Interviewer: The target is a fungal glutathione peroxidase, from an enzyme family that reduces peroxides, and the binder is a 63-residue minibinder.

Target sequence: MSSFYDLAPLDKKGEPFPFEQLKGKVVLIVNVASKCGFTPQYTELEKLYKDHKDEGLTIVGFPCNQFGHQEPGNDEEIGQFCQLNFGVTFPILKKIDVNGSEADPVYEFLKSKKSGLLGFKGIKWNFEKFLIDKQGNVIERYSSLTKPSSIESKIEELLKK

Starting binder: GMSVKEQIEMEYEMLREYLGDSQVEEIEQEVEKMMEEMGMTDEDSLEFLRNILKEVMEKAAQQ

Modelled complex:
């Protein structure tokens, strides 16, 4: 039985980002789109992070191209690859798959703990969110439609543990 | 060839073969909200539905 803290996905440089370093923090994991069109959620995520990082919140973003990439080459064009770091200060790690045979172990773990729409485990779109408490328990999974600001009260509750 | 909207309707019909009407209605409502609030296009909606159908069919094949 693996724990959340046994996970060690790669950062942008291809170096391990061990989740062991997240012990004692509330963590929000988000699969993020590379498209510029999702700017409102990035803005809300950054505000949430800035407002609570000193209290022990971290947000970890995983870029993922499995959703909404319909045209060849668009993911690699500068205009389509909006800089995910533009305006955000929380960790953005290495791009991964979240579904399928090549899915990153982080997402296999998260999906095993919380189901989404209609009880299905697969990630359905960009900006699904998983909330983890200070002990590494996956507390909740939020759909793409859930605004980051609407999670704030739960985050505050978990931070007070 | 089928238009994207016709393909979407086919995906809903295929989903109805595996799920109940209320479950498909829940999916339809989710798609409508995603189109309104997150800018999901018809092509995006088709992809979303195919992701759901894939999981539904995988579950059925395990039984």
């Amino acid at each position: 039985m693996s724990s959340f803290y046994d996970l060690a996905p790669l950062d942008k440089k291809g170096e391990p980002f061990p989740f062991e370093q997240l012990k004692g923090k509330v963590v929000l994991i988000v699969n993020v789109a590379s498209k510029c069109g999702f700017t409102p959620q990035y803005t809300e995520l950054e505000k949430l992070y800035k407002d609570h990082k000193d209290e022990g919140l971290t947000i970890v973003g995983f870029p993922c191209n499995q959703f909404g990439h319909q045209e060849p080459g668009n993911d690699e064009e500068i205009g389509q690859f909006c800089q995910l770091n533009f305006g955000v200060t929380f960790p953005i790690l290495k791009k991964i798959d979240v579904n399928g045979s090549e899915a990153d172990p982080v997402y296999e773990f998260l999906k095993s703990k919380k189901s989404g729409l209609l009880g299905f485990k697969g990630i359905k779109w960009n900006f699904e969110k998983f909330l983890i408490d200070k002990q590494g328990n996956v507390i909740e999974r939020y759909s793409s439609l859930t605004k980051p600001s609407s999670i704030e009260s739960k985050i505050e509750e978990l931070l007070k543990k | 060839g089928m238009s994207v909207k016709e393909q979407i309707e086919m995906e809903y019909e295929m989903l109805r073969e595996y799920l109940g009407d209320s479950q498909v209605e829940e999916i339809e409502q989710e798609v409508e909200k995603m189109m309104e609030e997150m800018g999901m296009t018809d092509e995006d909606s088709l992809e979303f539905l195919r992701n759901i159908l894939k999981e539904v069919m995988e579950k059925a094949a395990q039984q």

Where do they meet?

Designer: Mostly on target loops, around Leu117 to Trp125, Ser144 and Leu145, and Phe67 and Gly68. The binder presents its second and third helices and the loop between them. All structures and binding outcomes here come from a model, and none is measured.

Interviewer: The changes are made on the binder, each time to the best design so far, our baseline. What do p.Phe48Glu and p.Glu55Lys do?

Designer: Predicted affinity is far lower, with no reliable pose. In the baseline, Phe48 rests against target Leu117, Lys124 and Trp125. Glu55 touches target Phe120, forms a salt bridge with Lys124 and hydrogen-bonds to the backbone of Lys121 and Gly122. Burying a charge at 48 and reversing one at 55 could each be costly.

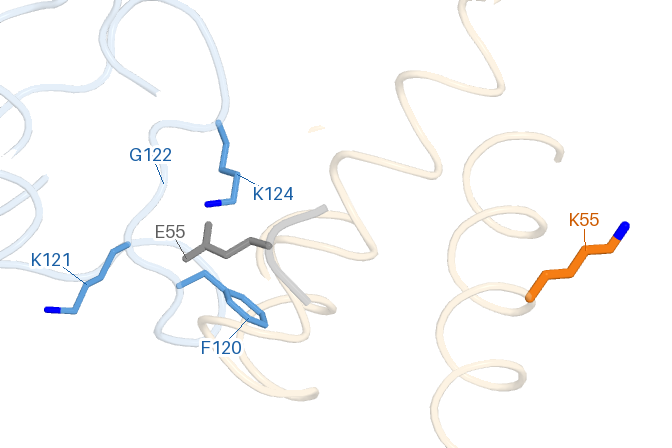
The p.Glu55Lys change, overlaid on the earlier pose near target Phe120, Lys121, Gly122 and Lys124, with the old side chain gray, the new one orange and target residues blue. The close-ups each come from a single predicted structure, whose polar contacts are dashed; the text follows the consensus of the predictions, so the two can differ.

Interviewer: What about p.Met40Trp with p.Glu55Gln?

Designer: This variant is far inferior by the score, and its placement is uncertain too. Met40, in the loop, lies against target Trp125, where tryptophan may be too bulky. Glutamine at 55 lacks the charge for a salt bridge. Either could be responsible.

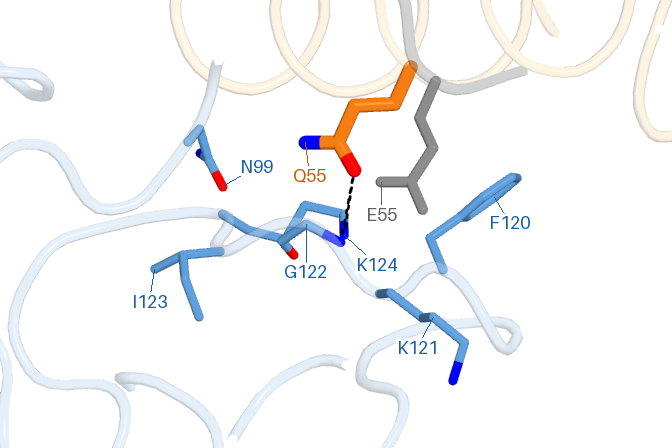
The p.Glu55Gln change near target Phe120, Lys121, Gly122 and Lys124.

Interviewer: And p.Lys33Tyr with p.Glu47Pro?

Designer: The modelled interface deteriorates sharply, leaving no trustworthy pose. In the baseline, Lys33 touches target Leu145, while Glu47 meets Phe67 and Trp125 and hydrogen-bonds to the Gly68 backbone. Proline cannot make that side-chain bond and may distort the third helix, though the tyrosine could contribute.

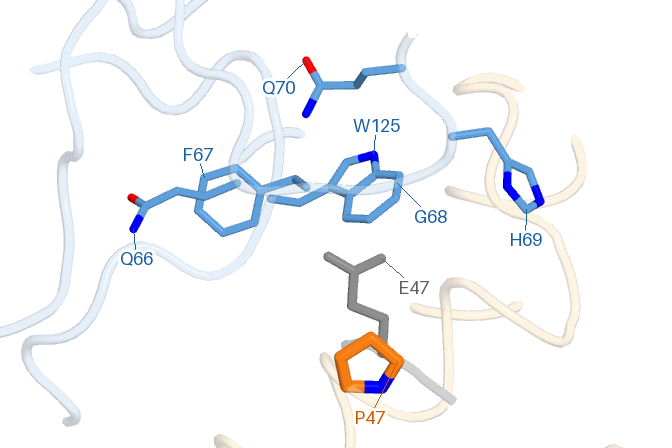
The p.Glu47Pro change near target Phe67, Gly68 and Trp125.

Interviewer: How do p.Leu19Tyr and p.Asp44Tyr fare?

Designer: Predicted affinity is lower. Tyr19, in a loop, reaches target Leu118, which leucine only grazed, and Tyr44 adds Phe67 to its Trp125 contact. However, binder Glu47 loses target Gly68 and Trp125, and Phe48 loses Leu117. The larger rings may shift the binder more than their new contacts justify.

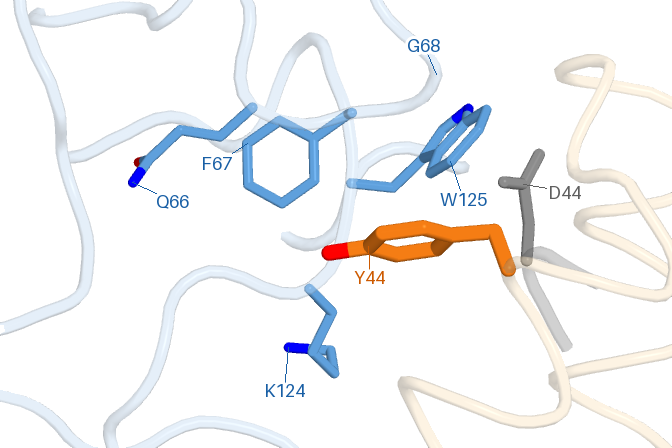
The p.Asp44Tyr change near target Phe67 and Trp125, with the old binder overlaid on the new pose.

Interviewer: What happens with p.Glu26Lys and p.Ile27Val?

Designer: The score is essentially unchanged. Both sit in the second helix. Glu26 lay against target Leu117 and Leu118, whereas lysine merely brushes Leu118. Valine keeps isoleucine's contact with Leu118. This edge seems tolerant, and the starting design remains the baseline.

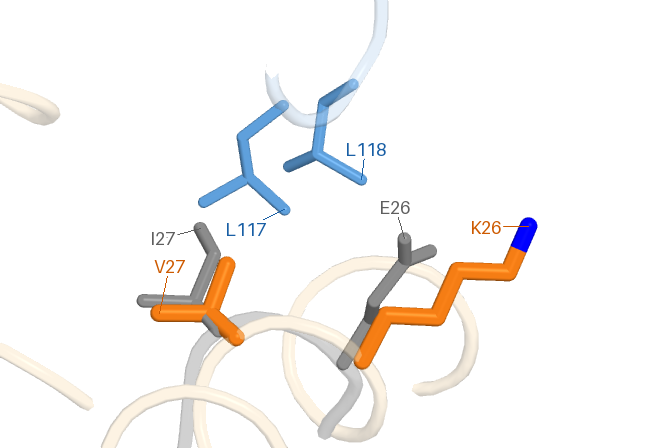
The p.Glu26Lys and p.Ile27Val changes near target Leu117 and Leu118.

Interviewer: And p.Glu30Phe with p.Val56Ala?

Designer: Predicted affinity is far higher, and this becomes the baseline. Glu30, in the second helix, touched only target Leu145, but phenylalanine spans Leu117, Ser143 and Leu145. A nonpolar ring plausibly suits the space between two leucines better than a charge. Ala56 still meets target Phe120, which binder Ile52 now reaches too, so the smaller side chain may share the credit.

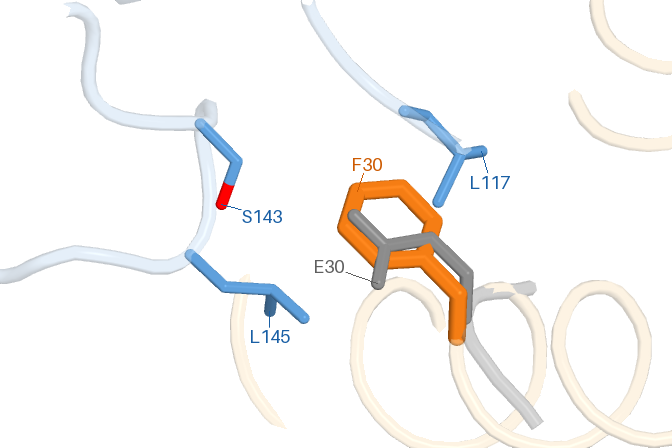
The p.Glu30Phe change among target Leu117, Ser143 and Leu145.

Interviewer: What comes of p.Lys33Met and p.Ile52Asp?

Designer: The modelled interface deteriorates greatly. Met33 keeps the contact with target Leu145. Ile52 lay against target Phe120 and Lys124, and aspartate stays by Phe120 while forming a salt bridge with Lys124. Binder Phe48 also loses target Leu117. I infer that the salt bridge cannot repay putting a charge into nonpolar packing.

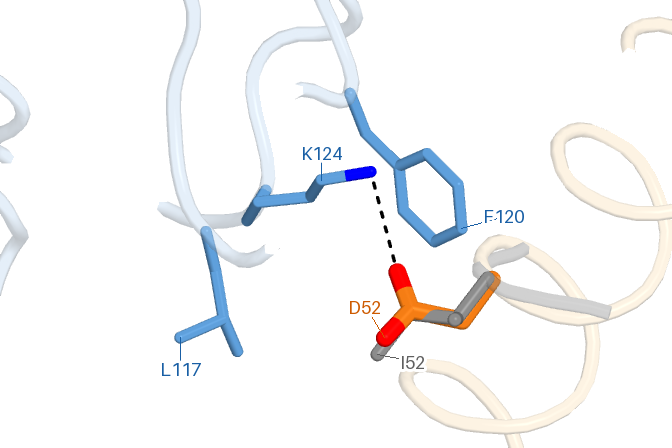
The p.Ile52Asp change near target Leu117, Phe120 and Lys124.

Interviewer: How about p.Phe30Met and p.Glu55Asp?

Designer: Predicted affinity is about level, so neither is kept. Met30 still bridges target Leu117 and Leu145, though it misses Ser143. Asp55 gives up the backbone hydrogen bonds but retains the Lys124 salt bridge, and binder Asn51 gains a bond to that lysine's backbone. Alongside the lysine and glutamine variants, this suggests that negative charge matters more than length at 55.

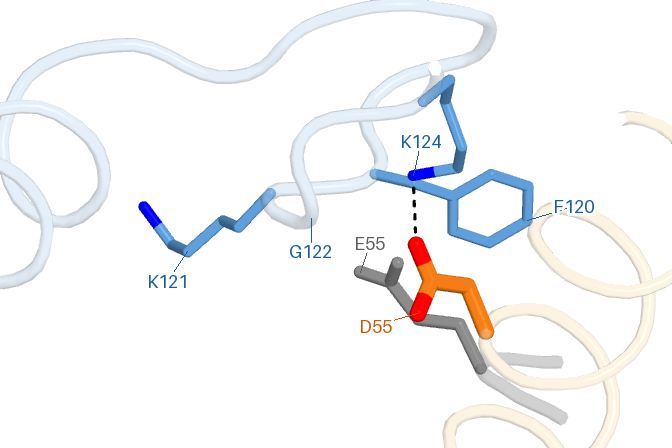
The p.Glu55Asp change near target Phe120, Lys121, Gly122 and Lys124.

Interviewer: What do p.Ile27Val and p.Met34Leu give?

Designer: The score hardly moves. Val27 now only skims target Leu118. In the second helix, Leu34 keeps methionine's contacts with target Trp125 and Leu145 but not Ser144. Binder Met38 gains target Trp125 and Phe127, while Glu47 loses Gly68 and Trp125. The gains and losses appear to balance.

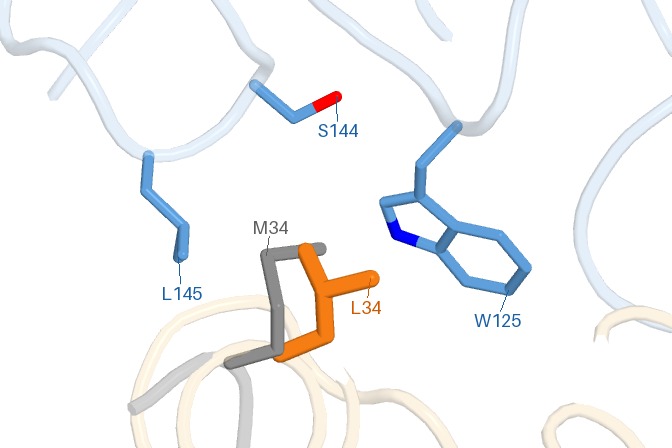
The p.Met34Leu change near target Trp125, Ser144 and Leu145.

Interviewer: And p.Met34Leu with p.Lys33Glu?

Designer: The modelled interface holds steady, and the baseline stays. Leu34 again meets target Trp125 and Leu145, with the same shifts at binder Met38 and Glu47. Glu33 touches Leu145 as lysine did, so that contact probably depends little on charge.

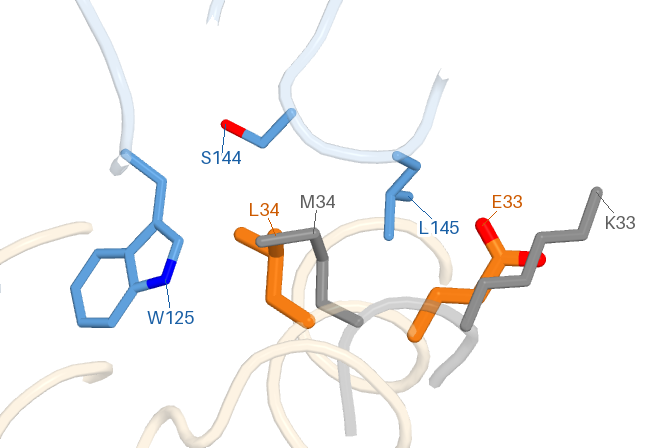
The p.Met34Leu and p.Lys33Glu changes near target Trp125, Ser144 and Leu145.

Interviewer: What about p.Met34Val with p.Phe48Tyr?

Designer: That variant is markedly inferior by the score. Val34 still reaches target Trp125 and Leu145, but Tyr48 loses Leu117 and Trp125, keeping only Lys124. The added hydroxyl may fit poorly in this nonpolar spot. Valine is also shorter and less suited to a helix, so the blame may be shared.

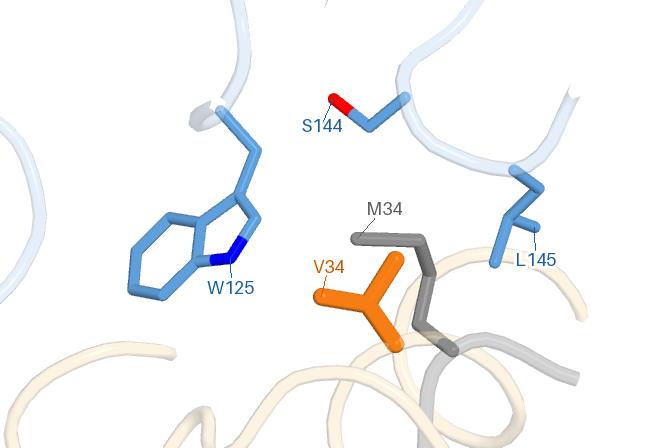
The p.Met34Val change near target Trp125, Ser144 and Leu145.

Interviewer: How do p.Phe48Leu and p.Lys59Arg turn out?

Designer: The modelled interface improves, and both enter the baseline. Leu48 gives up target Leu117 but keeps Lys124 and Trp125, and unlike glutamate or tyrosine it is wholly nonpolar. Further along the third helix, Arg59 preserves lysine's contact with target Phe120 and adds a hydrogen bond to the Leu118 backbone. That bond may help, though neither change appears alone.

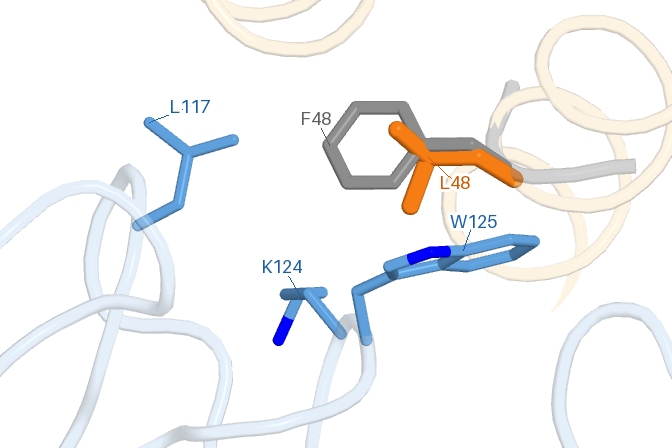
The p.Phe48Leu change near target Leu117, Lys124 and Trp125.

Interviewer: And p.Gln23Glu with p.Met34Leu?

Designer: This variant is superior by the score and becomes the baseline. Glu23, in the second helix, touches target Leu118 as glutamine did, and Leu34 again drops Ser144. Binder Glu26 regains target Leu117, Phe30 reaches Lys124 and Met38 meets Trp125, while Glu47 loses Gly68 and Trp125. Leu34 brought no gain in earlier pairs, so any benefit from it may depend on its new neighbors.

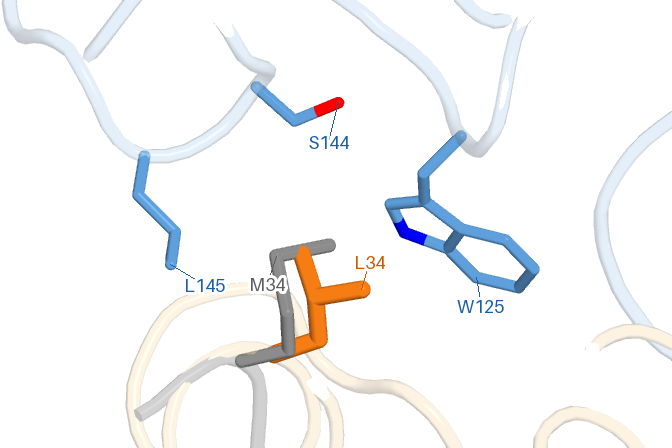
The p.Met34Leu change beside target Trp125, Ser144 and Leu145.

Interviewer: What follows from p.Phe30Tyr and p.Arg59Phe?

Designer: Predicted affinity is much lower. Tyr30 meets the same target residues as phenylalanine: Leu117, Lys124 and Leu145. Phe59 has no stable contact, losing both Phe120 and the bond to Leu118. That loss is the visible explanation, but burying the tyrosine hydroxyl could also be costly.

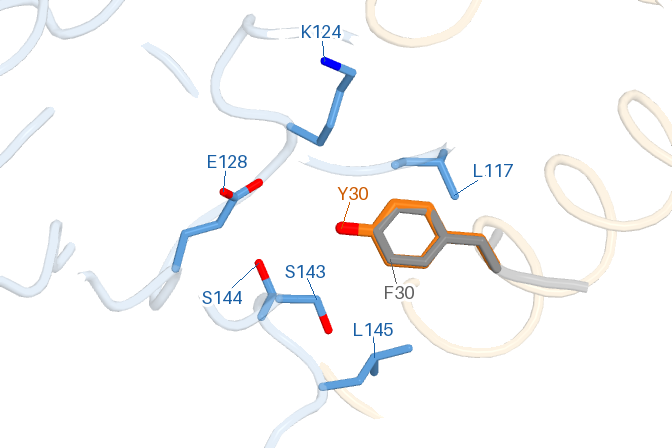
The p.Phe30Tyr change among target Leu117, Lys124 and Leu145.

Interviewer: And p.Glu37His with p.Met38Tyr?

Designer: The modelled interface deteriorates. His37 loses glutamate's contact with target Leu145. In the binder's loop, Tyr38 leaves target Trp125 and Phe127 for the target's Phe38, Gln41 and Leu145. Flexible methionine may fit against Trp125 and Phe127 better than a rigid ring.

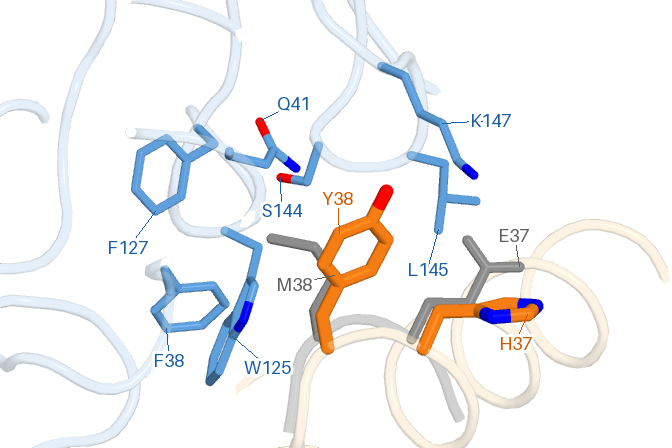
The p.Glu37His and p.Met38Tyr changes near target Phe38, Gln41, Trp125, Phe127 and Leu145.

Interviewer: What about p.Glu23Gln and p.Glu37Phe?

Designer: Predicted affinity is much the same, so neither is kept. Gln23 still touches target Leu118, Phe37 makes no lasting contact, and binder Met38 gains a backbone hydrogen bond to target Trp125. Losing Leu145 from position 37 seems tolerable, which points toward Tyr38 in the previous variant. The charge at 23 also looks dispensable.

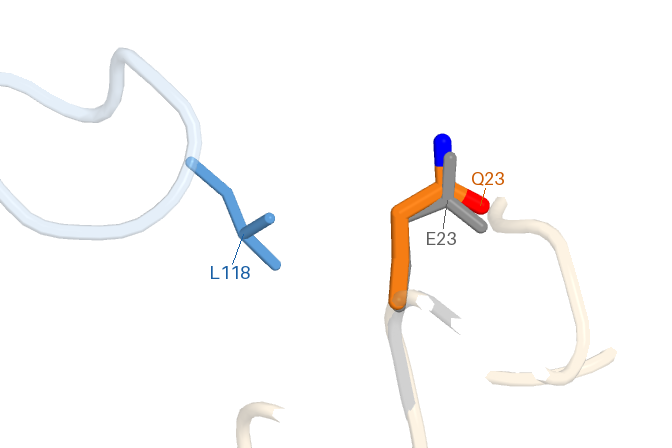
The p.Glu23Gln change beside target Leu118.

Interviewer: Which design is best overall?

Designer: The one carrying p.Gln23Glu, p.Glu30Phe, p.Met34Leu, p.Phe48Leu, p.Val56Ala and p.Lys59Arg. It is far superior to the start by the score, and its interface is predicted with confidence.

Final binder: GMSVKEQIEMEYEMLREYLGDSEVEEIEQFVEKLMEEMGMTDEDSLELLRNILKEAMERAAQQ

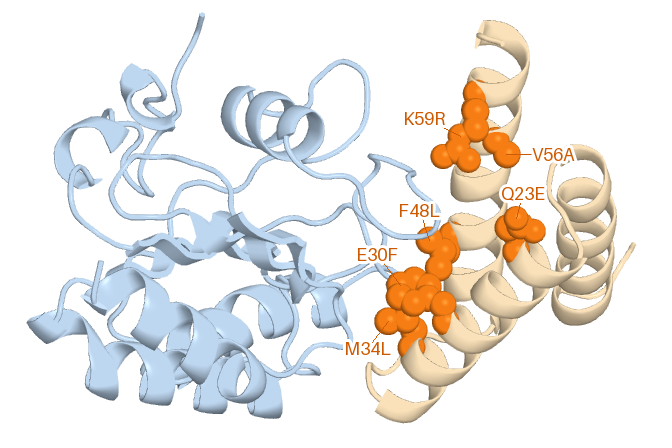
The final complex, with the target pale blue, the binder pale orange and side chains that differ from the start as orange spheres.

Interviewer: So what does this target want from a binder?

Designer: The predictions favor a nonpolar center: phenylalanine or methionine at binder position 30, between target Leu117 and Leu145; leucine at 34 and methionine at 38 against Trp125; and leucine at 48 and isoleucine at 52 along Lys124. Beside target Phe120, they favor an acid at 55 to pair with Lys124, accept a small side chain at 56, and favor arginine at 59 reaching the Leu118 backbone. Positions 23, 26, 27, 33 and 37 look more forgiving.

They disfavor charged or polar groups at 48 and 52, losing the negative charge at 55, proline in the third helix, and bulky rings at 38, 40, 44 or 59. Because every change came in a pair, these single-position preferences remain inferences.